A tryptophan, unusually exposed to a binder, stands out at this site. It belongs to the antibiotic-recognition domain of a TipAS protein from Clostridia, a family known for capturing thiopeptide antibiotics. The partner is a 63-residue minibinder built from three helices. All structures and outcomes here are computed predictions; none has been checked at the bench.

Target: MLGSSTKNSVITRSAASFLLNRRPKNGCISRSWVNKMKNYETEARSRWGNTDAYREHEQKTKNYTKEKWAEANDGMMAIFAEFAVCKNSGASTNSAEAQALVAKLQAHITANYYTCTDEILAGLGQMYVADERFKKNIDKYGEGTAEFAADAIAAYTK

Starting binder: MMTKEEFLEEMEKAVREHPELAELALKLLEWIEEDEEAGEVNYDNYYFQLIQQVEISEALRRQ

Here is the predicted structure of the unmutated complex.
Amino acid sequence: MLGSSTKNSVITRSAASFLLNRRPKNGCISRSWVNKMKNYETEARSRWGNTDAYREHEQKTKNYTKEKWAEANDGMMAIFAEFAVCKNSGASTNSAEAQALVAKLQAHITANYYTCTDEILAGLGQMYVADERFKKNIDKYGEGTAEFAADAIAAYTK
Amino acid sequence: MMTKEEFLEEMEKAVREHPELAELALKLLEWIEEDEEAGEVNYDNYYFQLIQQVEISEALRRQ
């Protein structure tokens, strides 16, 4: 069996793959991780640096402080809390109250992130229930809140 | 509660799929390190900020 040396190489590769899958603790991972992100940043600038979408993302990120990001996030979560109250009151997703909350969400995103067209808003609504971690975070205000908001958005954007 | 390891994994996945978010990812890491030095860190809050930007980025690509 002349594959013994190859098996040793495979075992070495498996150990390396195992370490990558378990992500080593702290320091060394942080440095390697930062270099990886810088490589992605360079790739993004190279590929999309002259597009309007990339310029808007870059300008937004450049101007945001830690506090501004937190404030924008808190404001958005407060709107989802209002959706939960609206749902618990028994209002339908196409009610005036629910539709006003959708308009409030659209205005919040426009003021803090990007001009949120009805098309963008419709896509975000679909994503709120498709992304499990985001949905779970919204549903902290009450089970079904993300689905209620998504349905209200779908009604609004038709 | 999200661990640091889970958060870094999600951030790498997000930036691999959306390289335009790499600058945000570097800022989030700086803020996380500040919070760790202060003895107070909440990775769930950073995850929510990250995923929100992923969703906006995906929506913009559909236009």
């Amino acid at each position: 069996m002349l594959g013994s040396s190859t098996k040793n190489s495979v075992i070495t590769r498996s150990a390396a793959s195992f370490l990558l899958n378990r992500r080593p603790k702290n320091g060394c991972i942080s440095r390697s991780w930062v270099n990886k992100m810088k490589n992605y940043e360079t790739e993004a600038r190279s590929r999309w640096g002259n597009t309007d979408a990339y310029r808007e993302h870059e300008q937004k990120t450049k101007n945001y402080t830690k506090e501004k990001w937190a404030e924008a996030n808190d404001g958005m979560m407060a709107i989802f809390a209002e959706f939960a109250v609206c749902k618990n009151s028994g209002a339908s997703t196409n009610s005036a109250e629910a539709q006003a909350l959708v308009a409030k969400l659209q205005a919040h995103i426009t003021a803090n992130y990007y001009t949120c067209t009805d098309e963008i808003l419709a896509g975000l609504g679909q994503m709120y229930v498709a992304d499990e971690r985001f949905k779970k975070n919204i549903d902290k205000y009450g089970e079904g809140t993300a689905e209620f908001a998504a349905d209200a958005i779908a009604a609004y954007t038709k | 509660m999200m661990t640091k390891e889970e958060f870094l994994e999600e951030m790498e996945k997000a930036v691999r799929e959306h390289p335009e978010l790499a600058e945000l990812a570097l800022k989030l890491l700086e803020w996380i390190e500040e919070d760790e030095e202060a003895g107070e860190v909440n990775y769930d809050n950073y995850y929510f900020q990250l995923i929100q930007q992923v969703e906006i980025s995906e929506a913009l690509r559909r236009q």

The tryptophan is target W69. In the starting model, binder L24, W31, Q49 and Q53 all touch it. A second tryptophan, W33, meets binder L8, M11 and L29. Around them the target offers greasy and aromatic surface (M37, Y40, Y113, F134), with charges between: K36, K66 and R133 are basic, E41 and E58 acidic. The binder's E12 pairs with K36, while E34 and D35 both pair with K66.

## Trial 1: M2→I

The edit is M2→I, in the loop before helix 1. Under M2→I, binding to the target is predicted to be unaffected, so the starting design remains the current lead.

M2 rests against target R133, and I2 does the same. Both side chains are nonpolar and similar in bulk, which probably explains the level result. Elsewhere, L8 and L29 gain contact with target I29, while P19 loses W48 and Q49 loses W69.

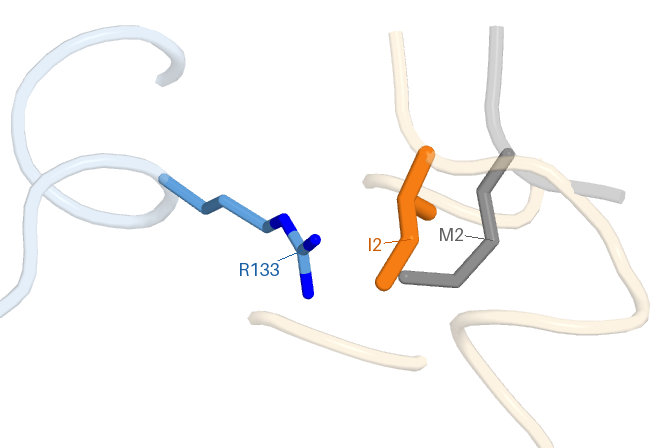
M2→I beside target R133, with the old side chain in gray, the new one in orange and the target in blue. These views use one predicted model apiece and draw its polar contacts as dashes; the description keeps to bonds found in a majority of the models.

## Trial 2: V15→L

The edit is V15→L, on helix 1. I'd call V15→L a winner for binding the target, as predicted: a plain improvement, and L15 joins the current lead.

V15 sits against target M37 and Y40, and L15 keeps both. Leucine is slightly larger than valine, so it likely covers this greasy patch more fully. The gain comes even though Q49 loses N73 and Q53 loses W69.

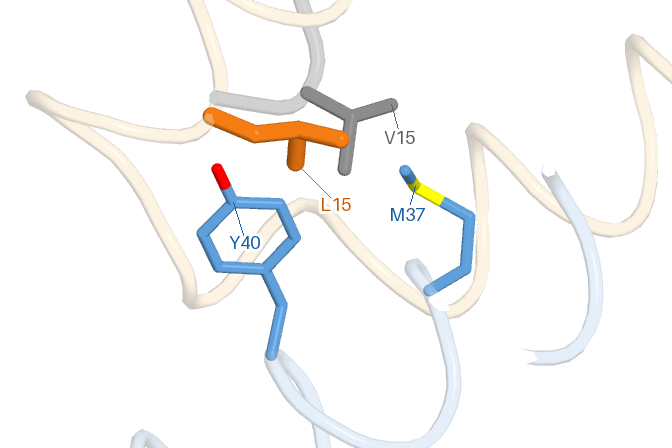
V15→L against target M37 and Y40.

## Trial 3: Q52→N

The edit is Q52→N, on helix 3. Q52→N / the target: no predicted effect. The current lead stands.

Q52 only grazes M76, Y113, L124, M127 and Y128. The shorter N52 hydrogen-bonds to target N73 and rests on M76. The new polar contact may be offset by the reach given up. There are changes at a distance too: E33 pairs with target R22, while M2 loses R133 and Y47 loses its hydrogen bond to D131.

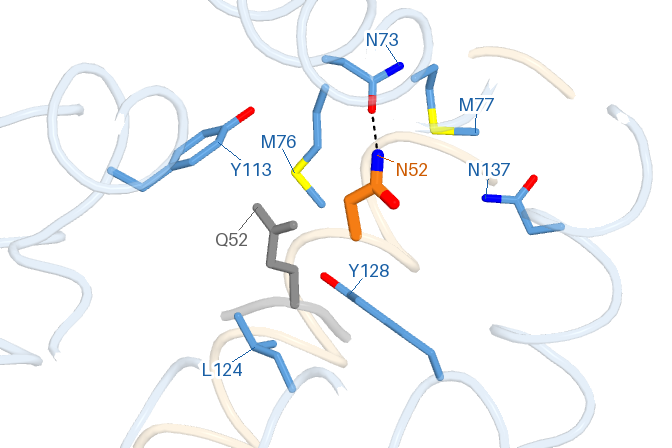
Q52→N among target N73, M76, Y113 and L124.

## Trial 4: Q53→Y

The edit is Q53→Y, on helix 3. Under Q53→Y, binding to the target is predicted to be unchanged, and the current lead stays as it is.

Q53 has only a light touch on target Y113. Y53 makes fuller contact with Y113 and adds H57, as a large aromatic side chain can. Yet L29 loses W33 on the far side of the interface, which may cancel the local gain.

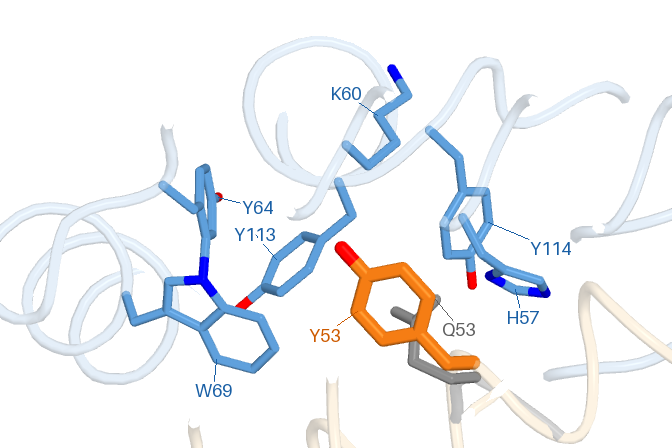
Q53→Y near target H57 and Y113.

## Trial 5: E23→I

The edit is E23→I, on helix 2. I'd call E23→I neutral for binding the target, on the model's reckoning. E23 stays in the current lead.

E23 lies against target E41, acid facing acid. I23 removes that repulsion and touches E41, E58 and T61. Those neighbors are charged or polar, though, so a greasy side chain probably finds little to gain there.

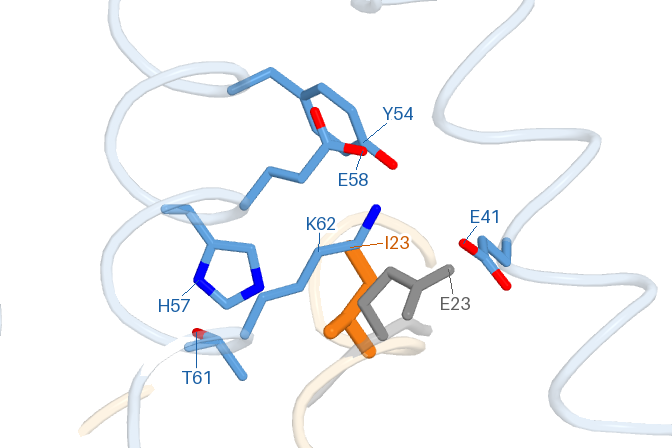
E23→I facing target E41, E58 and T61.

## Trial 6: E55→S

The edit is E55→S, on helix 3. E55→S / the target: favorable, by prediction. It is a plain gain, and S55 enters the current lead.

E55 lies over target G123, L124 and M127; S55 meets F134 instead. An acid is a poor match for that mostly nonpolar surface, which may be part of the reason. But the whole binder shifts in its modelled position: E17 pairs with R133, F48 reaches F80 and Q49 regains N73, while M2 and Y47 lose contacts. The benefit can't be pinned on residue 55's own contacts.

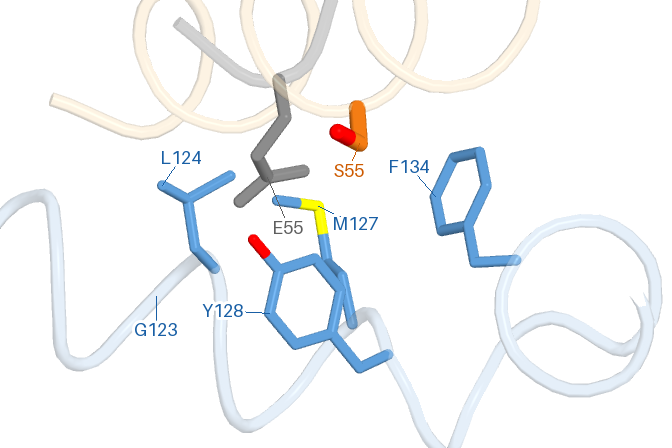
E55→S near target G123, L124, M127 and F134.

## Trial 7: F48→S

The edit is F48→S, on helix 3. Under F48→S, binding to the target is predicted to be far better. S48 is carried forward in the current lead.

F48 covers target N73, M77, F80 and N137. S48 gives up that broad contact for a hydrogen bond to N73. A small polar side chain suits the asparagine, but that alone doesn't obviously account for so large a gain after losing an aromatic ring. Nearby, Q52 picks up M77 and I56 picks up M76, while Q52 drops its hydrogen bond to N137.

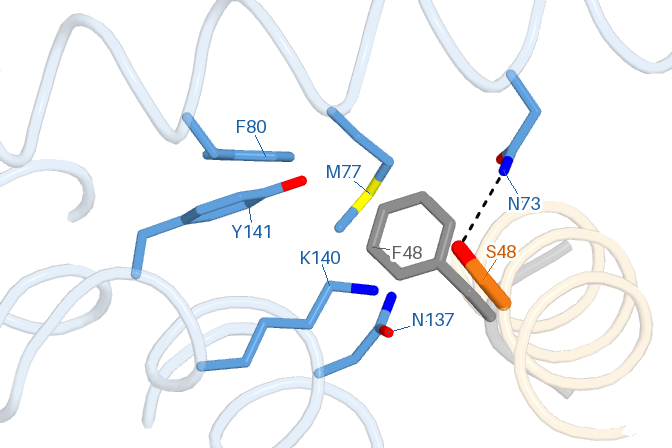
F48→S beside target N73, M77, F80 and N137.

## Trial 8: I56→L

The edit is I56→L, on helix 3. I'd call I56→L a winner for binding the target, again as a prediction. The improvement is plain, and L56 becomes part of the current lead.

I56 touches target M76, Y113 and Y114. L56 leaves M76, keeps both tyrosines and adds I109 and L124. The two side chains are equal in size and greasiness, so the different shape of leucine probably matters, letting it meet more nonpolar surface. The hydrogen bond from the binder's backbone to Y114 survives.

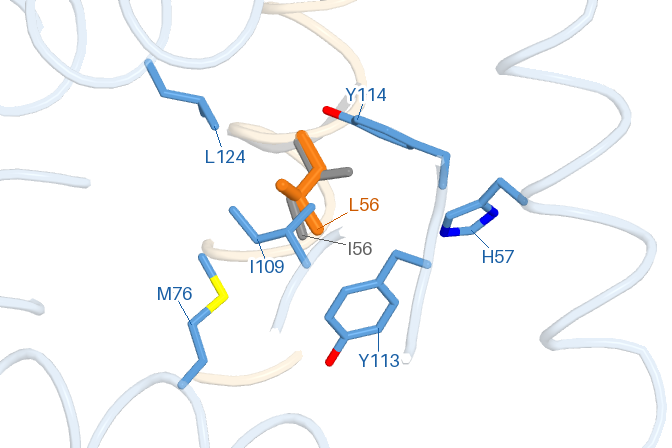
I56→L among target I109, Y113, Y114 and L124.

## Trial 9: E30→K

The edit is E30→K, on helix 2. E30→K / the target: no effect predicted, so E30 stays.

Neither E30 nor K30 holds a lasting contact with the target, and reversing a charge out here seems to matter little. Two other contacts change: A22 gains Y40, and E34 loses its salt bridge with K66.

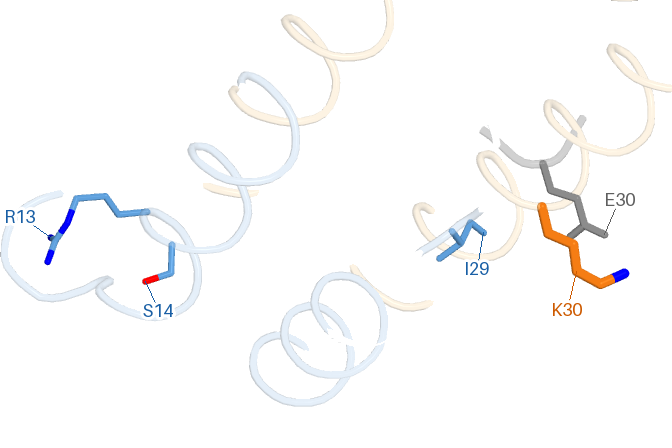
E30→K, with target R13, S14 and I29 nearby.

## Trial 10: R16→V

The edit is R16→V, on helix 1. Under R16→V, the model expects binding to the target to hold level. The current lead keeps R16.

R16 brushes target Y40, and so does V16. With so little contact before or after, losing the positive charge likely costs little. A22 gains Y40 while A59 loses M127.

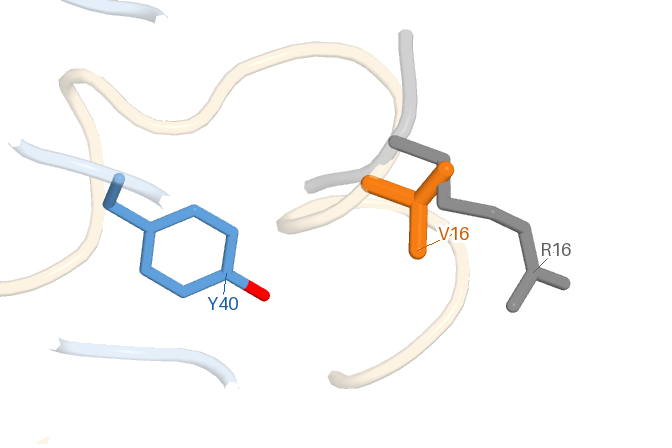
R16→V at the edge of target Y40.

## Trial 11: E34→D

The edit is E34→D, on helix 2. I'd call E34→D neutral for binding the target, as computed, and E34 remains in the current lead.

E34 forms a salt bridge with target K66. D34 has the same charge on a shorter side chain and makes no lasting contact. The loss may be cushioned by binder D35, which also pairs with K66 in the starting model.

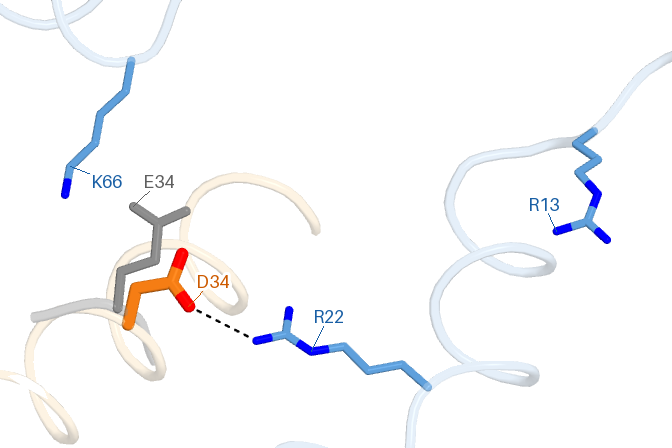
E34→D near target K66, with R13 and R22 also drawn.

## Trial 12: E20→D

The edit is E20→D, in the loop between helices 1 and 2. E20→D / the target: no effect, according to the prediction. The current lead is unchanged.

E20 touches target W48 and Y54; the shorter D20 keeps only Y54. The negative charge is retained, which may be why the lost contact costs so little. A59 also loses M127.

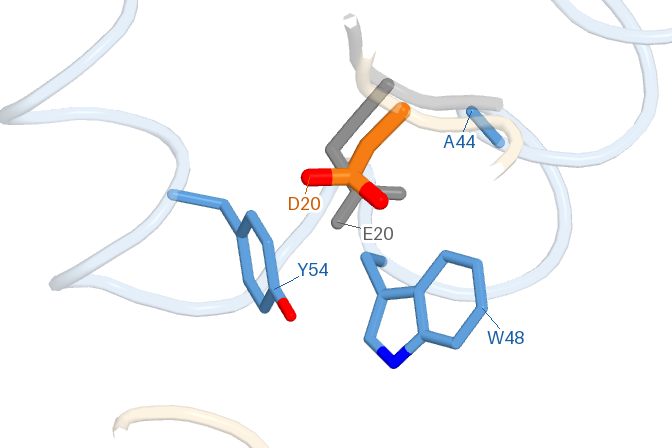
E20→D beside target W48 and Y54.

## Trial 13: E33→S

The edit is E33→S, on helix 2. Under E33→S, predicted binding to the target is unaffected, and E33 stays.

E33 barely reaches target F18, whereas S33 sits more firmly against it. Serine is small, so even this closer contact probably adds little.

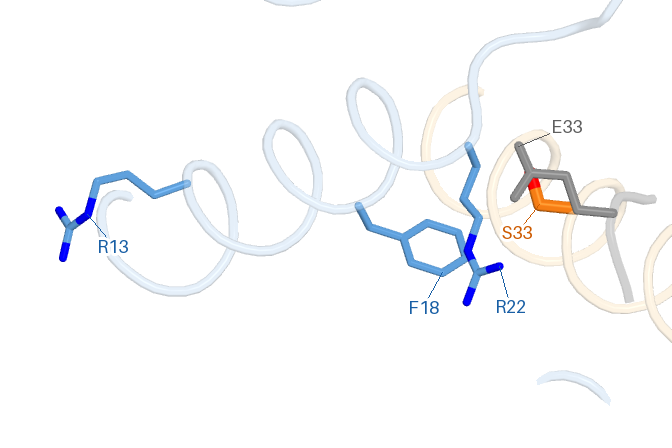
E33→S near target F18, with R13 and R22 also drawn.

## Trial 14: E20→M

The edit is E20→M, a second change at the loop position from trial 12. I'd call E20→M a loser for binding the target, as predicted: plainly worse. The current lead keeps E20.

M20 loses W48, holds Y54 and gains H57. D20 also lost W48, yet came out level. What methionine lacks and aspartate keeps is the negative charge, so losing that charge is the likelier cause.

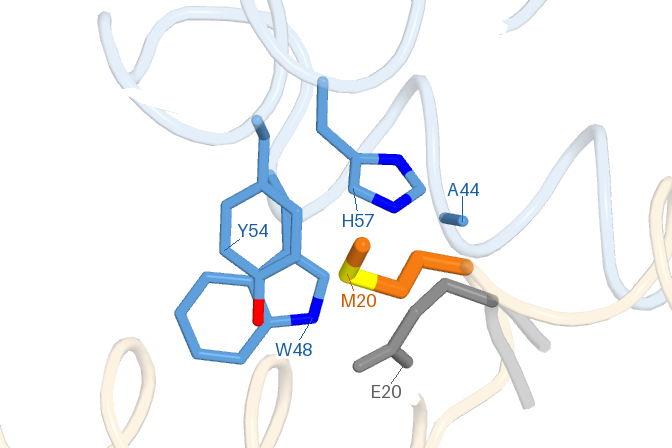
E20→M beside target W48, Y54 and H57.

## Trial 15: L15→I

The edit is L15→I, revisiting the helix 1 position from trial 2. L15→I / the target: no predicted effect, so L15 stays.

L15 touches target M37 and Y40; I15 keeps only M37. Isoleucine matches leucine in size and greasiness, which may be enough to hold the ranking. It fits the earlier gain over the smaller valine. At a distance, E23 gains target I11 and I51 loses N137.

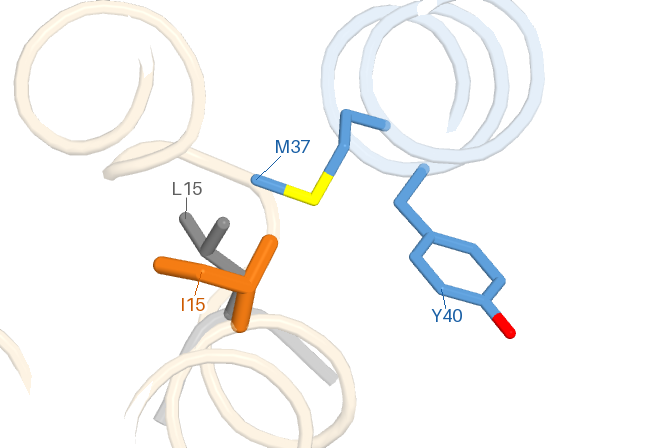
L15→I against target M37 and Y40.

## Trial 16: E33→Q

The edit is E33→Q, at the helix 2 position from trial 13. Under E33→Q, binding to the target is predicted to stay about the same. E33 is kept.

E33's faint contact with target F18 becomes an equally faint one with P24. Neither removing the charge here nor shrinking the side chain to serine moves the prediction, as might be expected at the interface's edge.

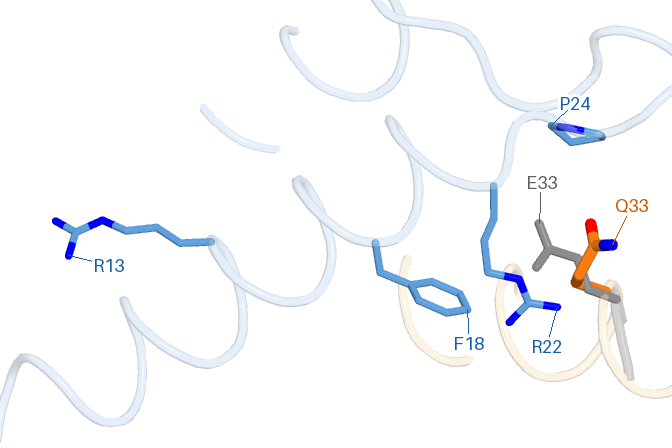
E33→Q near target F18 and P24.

## Trial 17: L29→K

The edit is L29→K, on helix 2. I'd call L29→K neutral for binding the target, in the model's view. The current lead keeps L29.

L29 sits on target F18; K29 moves to W33. Lysine's long carbon chain can still lie against an aromatic ring, which may offset the added charge. E20 gains a hydrogen bond to W48 and L26 gains W33, while L60 loses Y54.

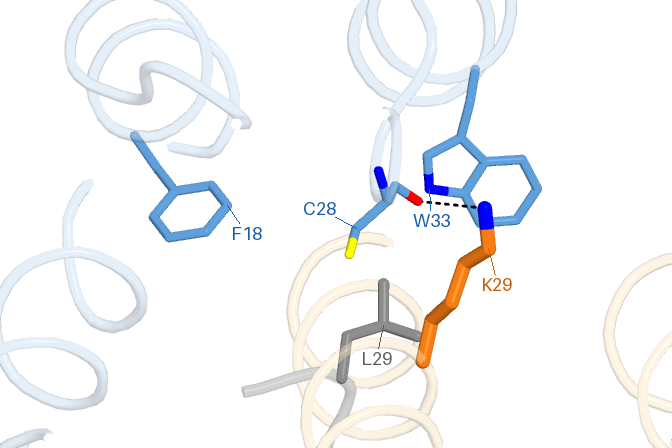
L29→K between target F18 and W33.

## The best design

The overall best carries V15→L, E55→S, F48→S and I56→L, and is predicted to bind far better than the start.

Final binder: MMTKEEFLEEMEKALREHPELAELALKLLEWIEEDEEAGEVNYDNYYSQLIQQVSLSEALRRQ

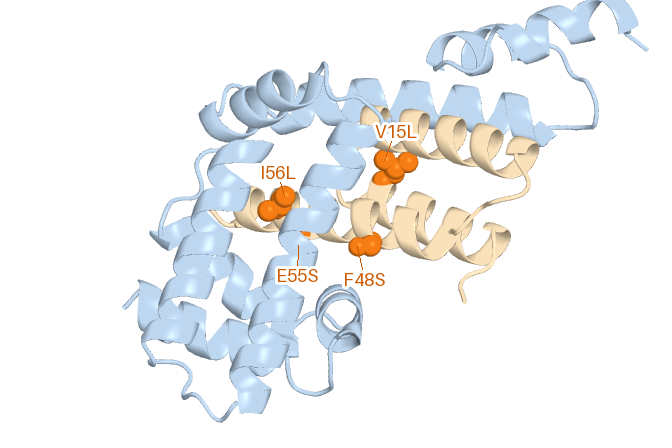
The whole final complex, with the target in pale blue, the binder in pale orange and the changed side chains as orange spheres.

## What this target wants from a binder

The predictions favor a helix 3 that carries much of the interface. At 56 they favor leucine over isoleucine, set among I109, Y113, Y114 and L124. At 48 they strongly favor serine, bonded to N73, over phenylalanine, though the contacts don't fully say why. At 55 they favor serine over glutamate, with the caution that the binder moved as well.

On helix 1, position 15 wants a nonpolar side chain larger than valine against M37 and Y40; leucine and isoleucine rank alike. In the loop, position 20 should stay acidic near W48 and Y54. Glutamate and aspartate rank level, and methionine is the one to avoid.

Positions 16, 30 and 33 tolerate the changes tried, so they offer freedom more than binding. So do 2, 23, 29, 52 and 53, despite their altered contacts: a new contact in the model is no promise of stronger predicted binding.

Some contacts in the final model were never put to the test: W31 and L24 on W69, E12 with K36, D35 with K66, and L60 near Y54 and Y114. Keeping them is a sensible default, not a demonstrated need. The salt bridge from E34 to K66 can be lost without a predicted penalty, at least while D35 is present.